# A nanobody against a peptide ABC transporter ATPase

The target was a peptide ABC transporter ATPase from Eubacteriales.

Target sequence: MQEVLRVSSIKKTFSKGGKSNTVINEVSFTVNKGQCVGIVGESGCGKSTTARIISGLLDCDEGEISLSGNILSKNSKVRLKEVQGKIQMVFQMPTESFNPRIKLGKSIKEAMSKTLTSVEKEEKLKNLFDECLLQYELADRYPKEVSGGQCQRAAIARALASDPELLICDEATSALDVTVQLNIIKLLKNIQKNRDMAILFICHDIALVQQFCDYILVMDEGKIIEEGTANEIILNPKEVFTKKLISSVI

Starting nanobody, numbered sequentially along its chain: QVQLQESGGGLVQAGGSLRLSCAASGSSFMILEMGWYRQAPGKEREFVATIFGPYLTEYADSVKGRFTISRDNAKNTVYLQMNSLKPEDTAVYYCAVTADDVLTPSDPEKYWGQGTQVTVSS

This is the structural model for those sequences.
């Protein structure tokens, strides 16, 4: 198995008014090429903070992160540059991916390698739209002129435009209707298979994580309290918190 | 609107094979998912197989290993290769498609074909 992401004992504490809150407390896990790893837990447990640390949007206090065998800088500004184009995020709101005054096609082309010619960028745009099941005509639309599901698929196309090694989906379906959520999950599964893509999928809904992810990390109070395959977590949960998450679905 | 035309049904002996096809036609749509469902007399319509995009396939447990779904995106056509047919496979088989509308951006909708009869004699 080829390792893409390794997170080793990372910690993050926020201090406010003389009080501290350890949001991430010795979190460790790996994501392999072609693997979808899910992080599930309640709001505020540290899921999004973990993603921001990995992508270089936040510093961590301790621990180590490596991407494809290369240890990343502890300085978040340097790490952000190190992972540029290699780690891409898809957020809950597609508007976080797009300037509303710029057409979808142009926004996606701006995320492509600067080494591509204009003709090469247009050809790649067409291929990205095909991969994301979008009619090419939508490239000429603004974000507000397409449905929420179409806009999120365009945001995924934008994330793929740099040919990333790792895709991080941070609550990427939570703002959508249930049937549209399932279509986005199916699209992500096709991308995983087509590109042998490593995916870190962050979601509060264990039912979605079960359907999509190969391996599940249960997070509570900044720690991974339980982990395993979807079958292991669903059929034989060990922690009370994990049993609670499963029972709320069933 | 999307229109669906199934073909390939008929009468076959147990152990035999049939290949169903379903062509989707219409204007200004993007097909996300294509699939097959079936309904035997006196029973509810049940899931058989789907294909989402080019790779993601799903099968009912009762047909795994015997049926294969595939699609030709250039023709907007989905196929169901049915091998090792059993009398309990006898049913009307319906094509189903989930598609976006490009002209009036909305959530994807599901469209159904008229059905084709498959009869497996013992």
């Amino acid at each position: 198995m080829q390792e893409v992401l390794r997170v080793s004992s990372i910690k993050k504490t926020f201090s406010k008014g003389g009080k501290s809150n350890t949001v991430i407390n010795e979190v460790s896990f790996t994501v392999n090429k072609g693997q979808c790893v899910g992080i599930v837990g309640e709001s505020g447990c540290g899921k999004s903070t973990t993603a921001r640390i990995i992508s270089g949007l936040l510093d961590c206090d301790e621990g180590e992160i490596s991407l494809s065998g290369n240890i990343l800088s502890k300085n978040s500004k340097v790490r952000l540059k190190e992972v540029q184009g290699k780690i891409q995020m898809v957020f809950q709101m597609p508007t976080e991916s797009f300037n509303p005054r710029i057409k979808l096609g142009k926004s996606i082309k701006e995320a492509m390698s600067k080494t591509l010619t204009s003709v090469e960028k247009e050809e790649k745009l067409k291929n990205l739209f095909d991969e994301c099941l979008l009619q090419y005509e939508l490239a000429d639309r603004y974000p507000k002129e397409v449905s929420g599901g179409q806009c999120q698929r365009a945001a995924i196309a934008r994330a793929l435009a740099s040919d990333p090694e790792l895709l991080i989906c941070d609550e990427a379906t939570s703002a959508l209707d249930v049937t549209v959520q399932l279509n986005i999950i199916k699209l992500l599964k096709n991308i995983q298979k087509n590109r042998d893509m490593a995916i870190l999928f962050i979601c509060h809904d264990i039912a979605l994580v079960q359907q999509f992810c190969d391996y599940i990390l249960v997070m509570d109070e900044g720690k991974i309290i339980e982990e395993g395959t979807a079958n292991e977590i669903i059929l034989n949960p060990k922690e009370v918190f994990t049993k609670k998450l499963i029972s709320s679905v069933i | 609107q999307v229109q669906l035309q199934e073909s390939g049904g008929g009468l076959v002996q147990a152990g035999g094979s049939l290949r169903l096809s379903c062509a989707a036609s219409g204007s200004s749509f993007m097909i996300l998912e294509m699939g097959w469902y079936r309904q035997a007399p006196g029973k509810e319509r049940e899931f058989v197989a789907t294909i989402f995009g080019p790779y993601l396939t799903e099968y009912a447990d009762s047909v795994k290993g015997r049926f294969t779904i595939s699609r030709d995106n250039a023709k907007n056509t989905v196929y169901l290769q049915m091998n090792s047919l059993k009398p309990e496979d006898t049913a009307v088989y319906y094509c189903a498609v989930t598609a976006d509308d490009v002209l009036t951006p909305s959530d994807p909708e599901k469209y159904w074909g008229q059905g084709t009869q498959v009869t497996v004699s013992s």

The structures were computed, so every binding effect described here is a prediction rather than a measurement.

## The CDR1 and CDR2 contacts, and binder Asp100

The first variant combined M30Q in CDR1 with L56Y in CDR2. Binder Met30 had rested against target Leu133, Leu134 and Gln135, and binder Leu56 against target Lys186 and Lys189. Tighter binding was computed for the pair, and both were kept. Gln30 gave up target Leu134 but hydrogen-bonded to the backbone of Gln135, while Tyr56 kept the leucine's contacts. The new bond may have helped, though neither substitution was tested alone.

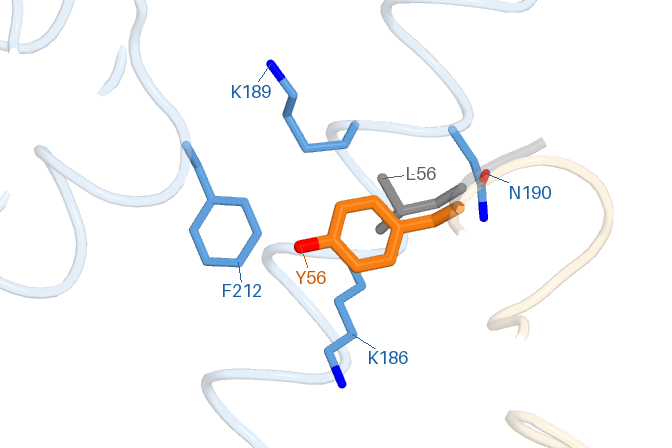
L56Y beside target Lys186, Lys189 and Asn190, with the old side chain gray, the new one orange and target residues blue. Dashes in these pictures mark polar contacts in a single prediction; a bond that most other predictions lack is treated as absent in the text.

Next came L32W in CDR1 and D100L in CDR3. Binder Leu32 had touched target Leu133 and Arg153, while binder Asp100 met target Gln150 and formed a salt bridge with Arg153. In predicted binding, this variant was severely impaired. It could not be placed confidently on the target, so crowding by tryptophan and loss of the charge pair were only plausible explanations.

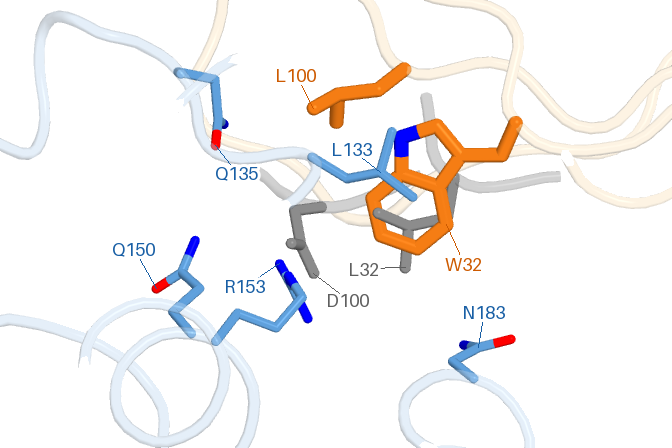
L32W and D100L near target Leu133, Gln150 and Arg153.

L32Y was then paired with F52D in CDR2. Binder Leu32 and Phe52 had shared target Leu133, and the phenylalanine also lay against target Asn183, Lys186 and Leu187. The computed verdict was greatly reduced binding. Again no reliable pose emerged. A carboxylate is costly to bury between leucines, and tyrosine may have been too large, but the effects could not be separated.

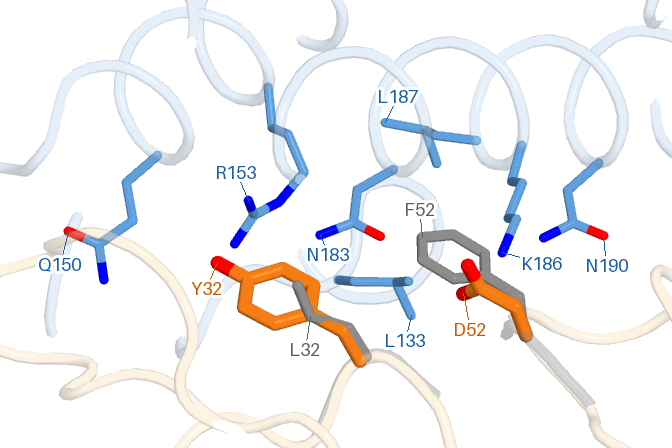
F52D and L32Y, overlaid on the earlier design's pose, near target Leu133, Arg153 and Leu187.

Another variant carried Q30L and, in CDR3, P108S. Binder Gln30 had bonded to the backbone of target Gln135, whereas binder Pro108 only grazed target Val180 and Asn183. The variant was predicted to bind less strongly than the best design so far. Leu30 restored the original methionine's contacts without the hydrogen bond, and binder Pro105 lost target Glu145 and Ser147. These losses may have outweighed a new bond from binder Asp107 to target Ser147.

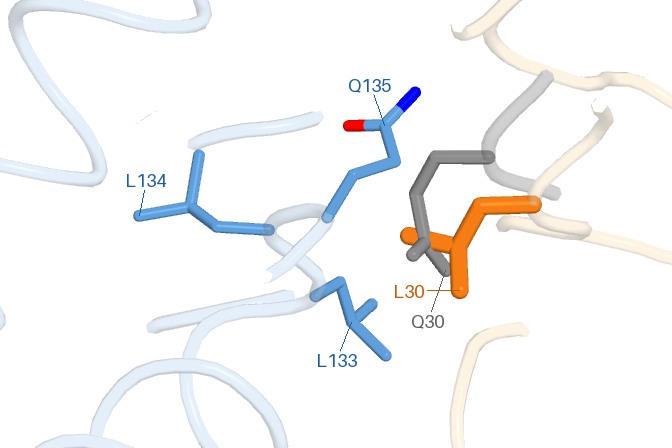
Q30L beside target Leu133, Leu134 and Gln135.

Y55V, Y56D and D100E were tried together. The two CDR2 tyrosines had covered target Lys186, Lys189, Lys193 and Asn194 along a helix, and binder Asp100 had paired with target Arg153. Predicted affinity declined steeply. Glu100 kept the salt bridge, but Val55 and Asp56 scarcely reached the helix. Lost aromatic packing seemed the likeliest cause: lysines offer long hydrocarbon stems as well as charge, and a short acid nearby need not form a salt bridge.

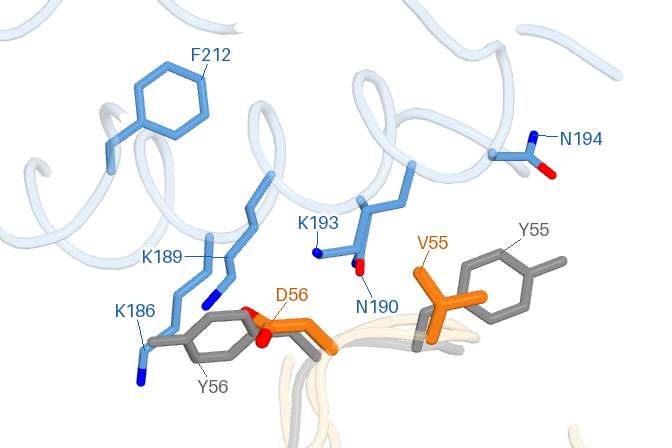
Y56D and Y55V near target Lys186, Lys189, Asn190, Lys193 and Asn194.

F29R and L32E both altered CDR1, where the backbone of Phe29 had bonded to target Gln135 and binder Leu32 had met target Leu133 and Arg153. Much weaker binding was computed. Arg29 kept the backbone bond. Glu32 left target Leu133, bonded to Asn183 and paired with Arg153, while binder Asp100 lost its own bridge to that arginine. The variant apparently traded one salt bridge for another and sacrificed hydrophobic contact.

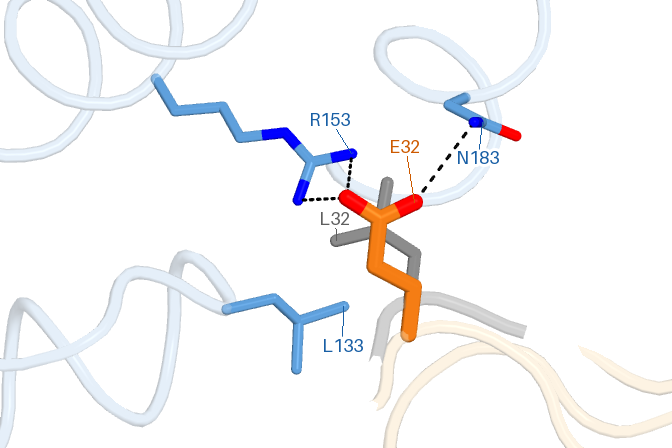
L32E among target Leu133, Arg153 and Asn183.

## CDR3 and the CDR2 turn

P105K and D107E changed CDR3. Binder Pro105 had lain along target Glu145, Val146 and Ser147, and binder Asp107 had touched target Val180, close to the like charge of Asp177. Modelled binding was improved, and both substitutions were carried forward. Lys105 bonded to the backbone of target Lys144, while binder Glu107 bonded to target Ser147 and the backbones of Gly148 and Gly149. Those glycines begin a helix, where free amide groups welcome a carboxylate. Glutamate's extra length probably brought it within reach, although either substitution could have supplied the gain.

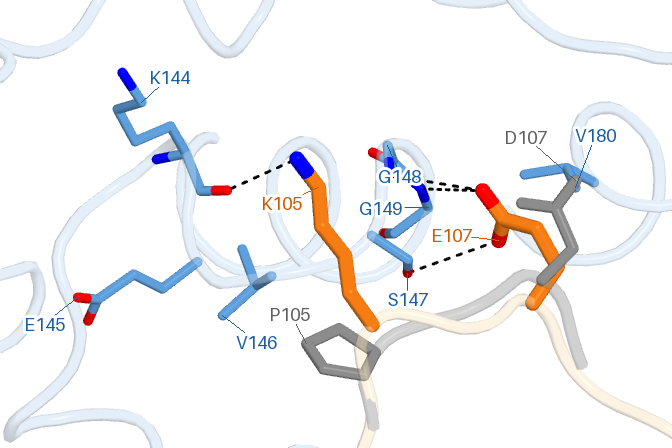
P105K and D107E along target Lys144 to Gly149, with Val180.

G53K in CDR2 came with V102T and L103F in CDR3. Binder Gly53 and Leu103 had only brushed target Asn190 and Arg141, respectively, while binder Val102 sat against target Gln135, Glu137 and Leu138. The predicted verdict was sharply reduced binding. Lys53 contacted target Leu133 and Asn190, but binder Phe52 lost its contact with target Asn183 and its backbone bond to Asn190. Binder Thr102 lost target Glu137, and binder Phe103 stayed peripheral. The lysine may have crowded CDR2, and threonine may have suited a leucine neighbour less well than valine did.

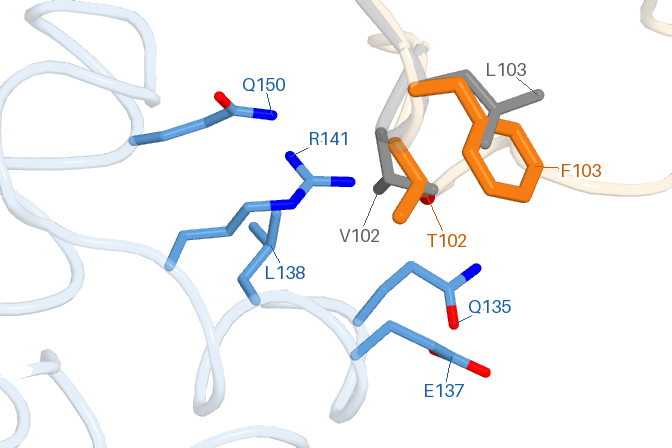
V102T and L103F near target Gln135, Glu137, Leu138 and Arg141.

P54E, L103N and P108A followed. In CDR2, Pro54 had rested on target Asn190, while binder Leu103 and Pro108 made glancing contact with target Arg141 and Asn183, respectively. This variant was expected to bind more strongly than the best design so far, and it took that design's place. Glu54 bonded through its backbone to target Asn190, while binder Asn103 and Ala108 made little or no contact. Binder Leu32, Glu33 and Tyr55 gained contacts, yet Phe52 and Tyr56 lost backbone bonds and Tyr55 left target Lys193. Removing two prolines may have let the loops resettle, but the contacts gave no clear explanation.

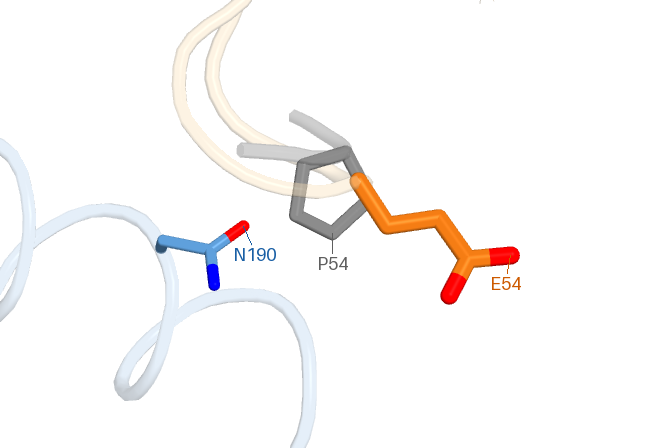
P54E beside target Asn190.

## The patch around target Leu133 and its flanks

L32N and F52L were combined with T98Y in CDR3. Binder Leu32 and Phe52 had both touched target Leu133 and Asn183, and binder Thr98 hardly reached the latter. Predicted affinity declined. Asn32 retained only target Leu133, and binder Leu52 exchanged target Asn183 for Asn190. Binder Tyr98 reached target Thr179 and Asn183, which apparently did not offset the thinner central packing.

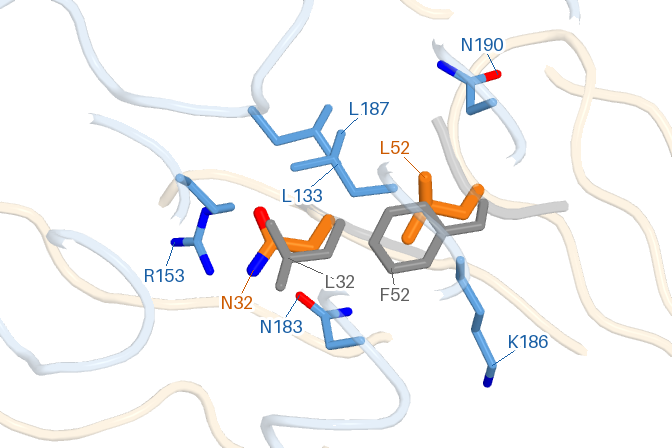
F52L and L32N among target Leu133, Arg153, Asn183 and Leu187.

Q30I, E58K and K105P spanned all three loops. Binder Gln30 had touched target Leu133 and Gln135, binder Glu58 had no lasting partner, and binder Lys105 had engaged target Lys144, Glu145 and Val146. Weaker binding was computed. Ile30 added target Leu134 and binder Lys58 stayed clear, but the restored Pro105 held only target Val146. This fitted a useful role for lysine at 105, without excluding a cost from the other changes.

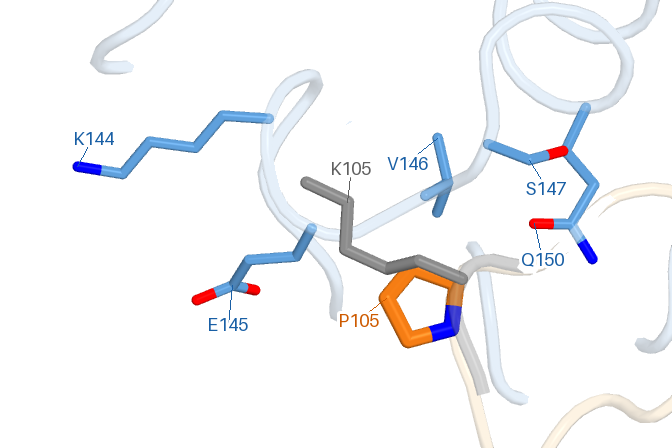
K105P beside target Lys144, Glu145 and Val146.

G53E, Y55K and D100G formed another variant. Binder Gly53 had skimmed target Leu133 and Asn190, binder Tyr55 had bonded to target Asn190 and Asn194, and binder Asp100 had held target Gln150 and Arg153. Predicted binding was heavily impaired. The nanobody adopted a different pose, with its Glu53 at target Thr49, its Lys55 at target Gly44 and its Gly100 just reaching target Leu57. Removing anchors from two loops probably undermined the earlier arrangement.

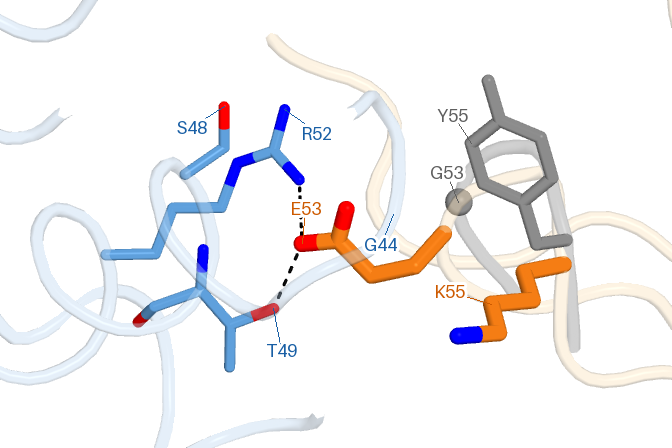
Y55K and G53E near target Gly44 and Thr49, with the earlier binder overlaid on the variant's pose.

L32S was paired with E107Q. Binder Leu32 had contacted target Leu133, Arg153 and Asn183, and binder Glu107 had bonded to target Ser147, Gly148 and Gly149. The modelled verdict was greatly reduced binding. Ser32 made only faint contact, and Gln107 bonded to target Asp177 instead. Glutamine is about as long as glutamate, so its departure suggested that the glycine site needed charge as well as reach. Lost leucine packing may have mattered too.

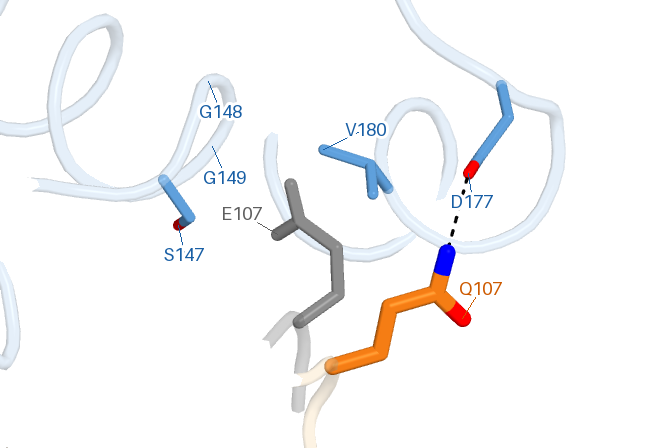
E107Q near target Ser147, Gly148, Gly149 and Asp177.

## The salt bridges and the target's lysine-rich helix

E33L in CDR1 accompanied D100Y. Binder Glu33 had formed a salt bridge with target Lys186, as binder Asp100 had with target Arg153. The variant was predicted to bind far less strongly than the best design so far. Its position on the target was too uncertain to assign contacts, but removing both charge pairs was a plausible cause.

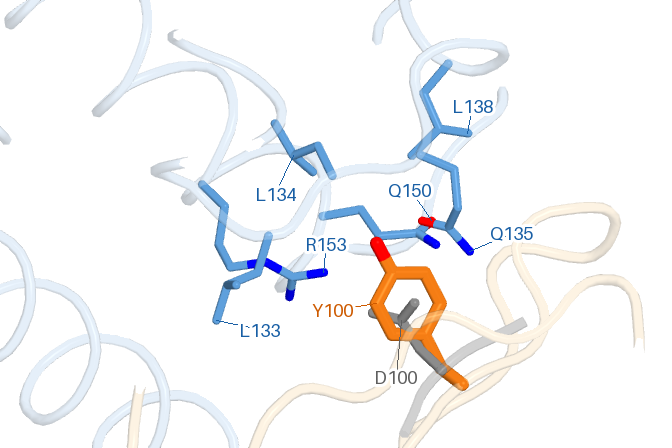
D100Y, overlaid on the earlier design's pose, near target Gln135, Gln150 and Arg153.

Y56T was tried with D101S in CDR3. Binder Tyr56 had spread across target Lys186, Lys189, Asn190 and Lys193, while binder Asp101 only grazed target Gln150. Computed affinity declined. Thr56 hydrogen-bonded to target Asn190 but lost Lys186 and Lys193. The backbones of binder Ser101 and Val102 gained bonds to target Gln150 and Gln135, respectively. The added bonds seemingly could not replace the ring's broad contact.

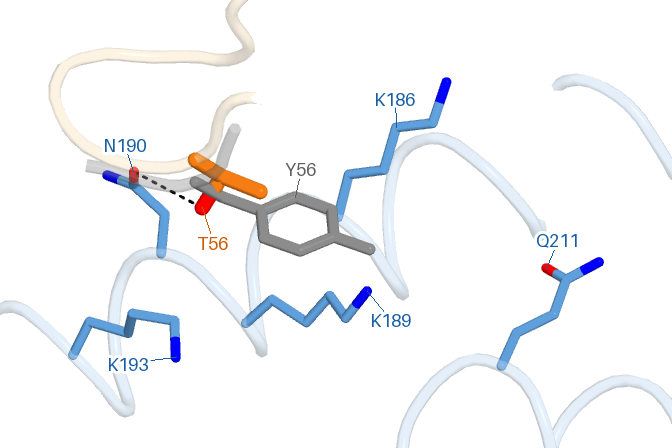
Y56T beside target Lys186, Lys189, Asn190 and Lys193.

## The whole interface

The best design overall carried M30Q, P54E, L56Y, L103N, P105K, D107E and P108A. Its interface was confidently modelled, and its predicted binding was far better than that of the starting nanobody.

Final sequence: QVQLQESGGGLVQAGGSLRLSCAASGSSFQILEMGWYRQAPGKEREFVATIFGEYYTEYADSVKGRFTISRDNAKNTVYLQMNSLKPEDTAVYYCAVTADDVNTKSEAEKYWGQGTQVTVSS

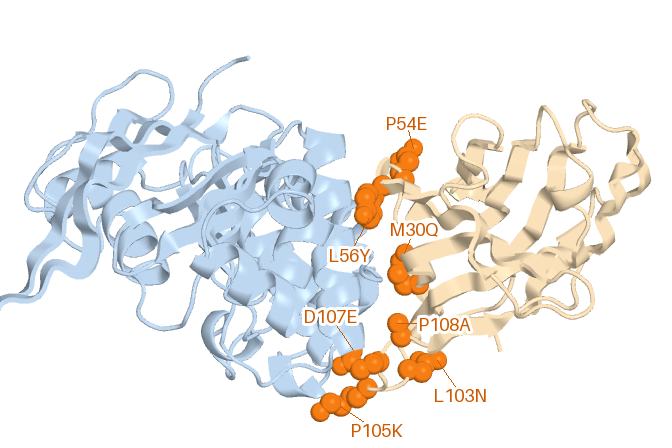
The final complex, with the target pale blue, the binder pale orange and side chains that differ from the start as orange spheres.

The predictions favored a hydrophobic centre, with binder Leu32 and Phe52 against target Leu133 and binder Val102 against target Leu138. Along the target's lysine-rich helix, they favored the broad rings of binder Tyr55 and Tyr56. Acids belonged at binder positions 33 and 100, facing target Lys186 and Arg153, and a long acid at 107, reaching target Ser147 to Gly149. Designs with glutamine at 30 and lysine at 105 fared better than those with hydrophobic residues or proline at those respective positions.

The predictions argued against bulky aromatic or polar replacements for binder Leu32, long charged side chains in place of Gly53, loss of the CDR2 rings, and neutralizing the interface acids. Because every variant contained more than one substitution, each of these preferences remained an inference about a position's share in a combined effect.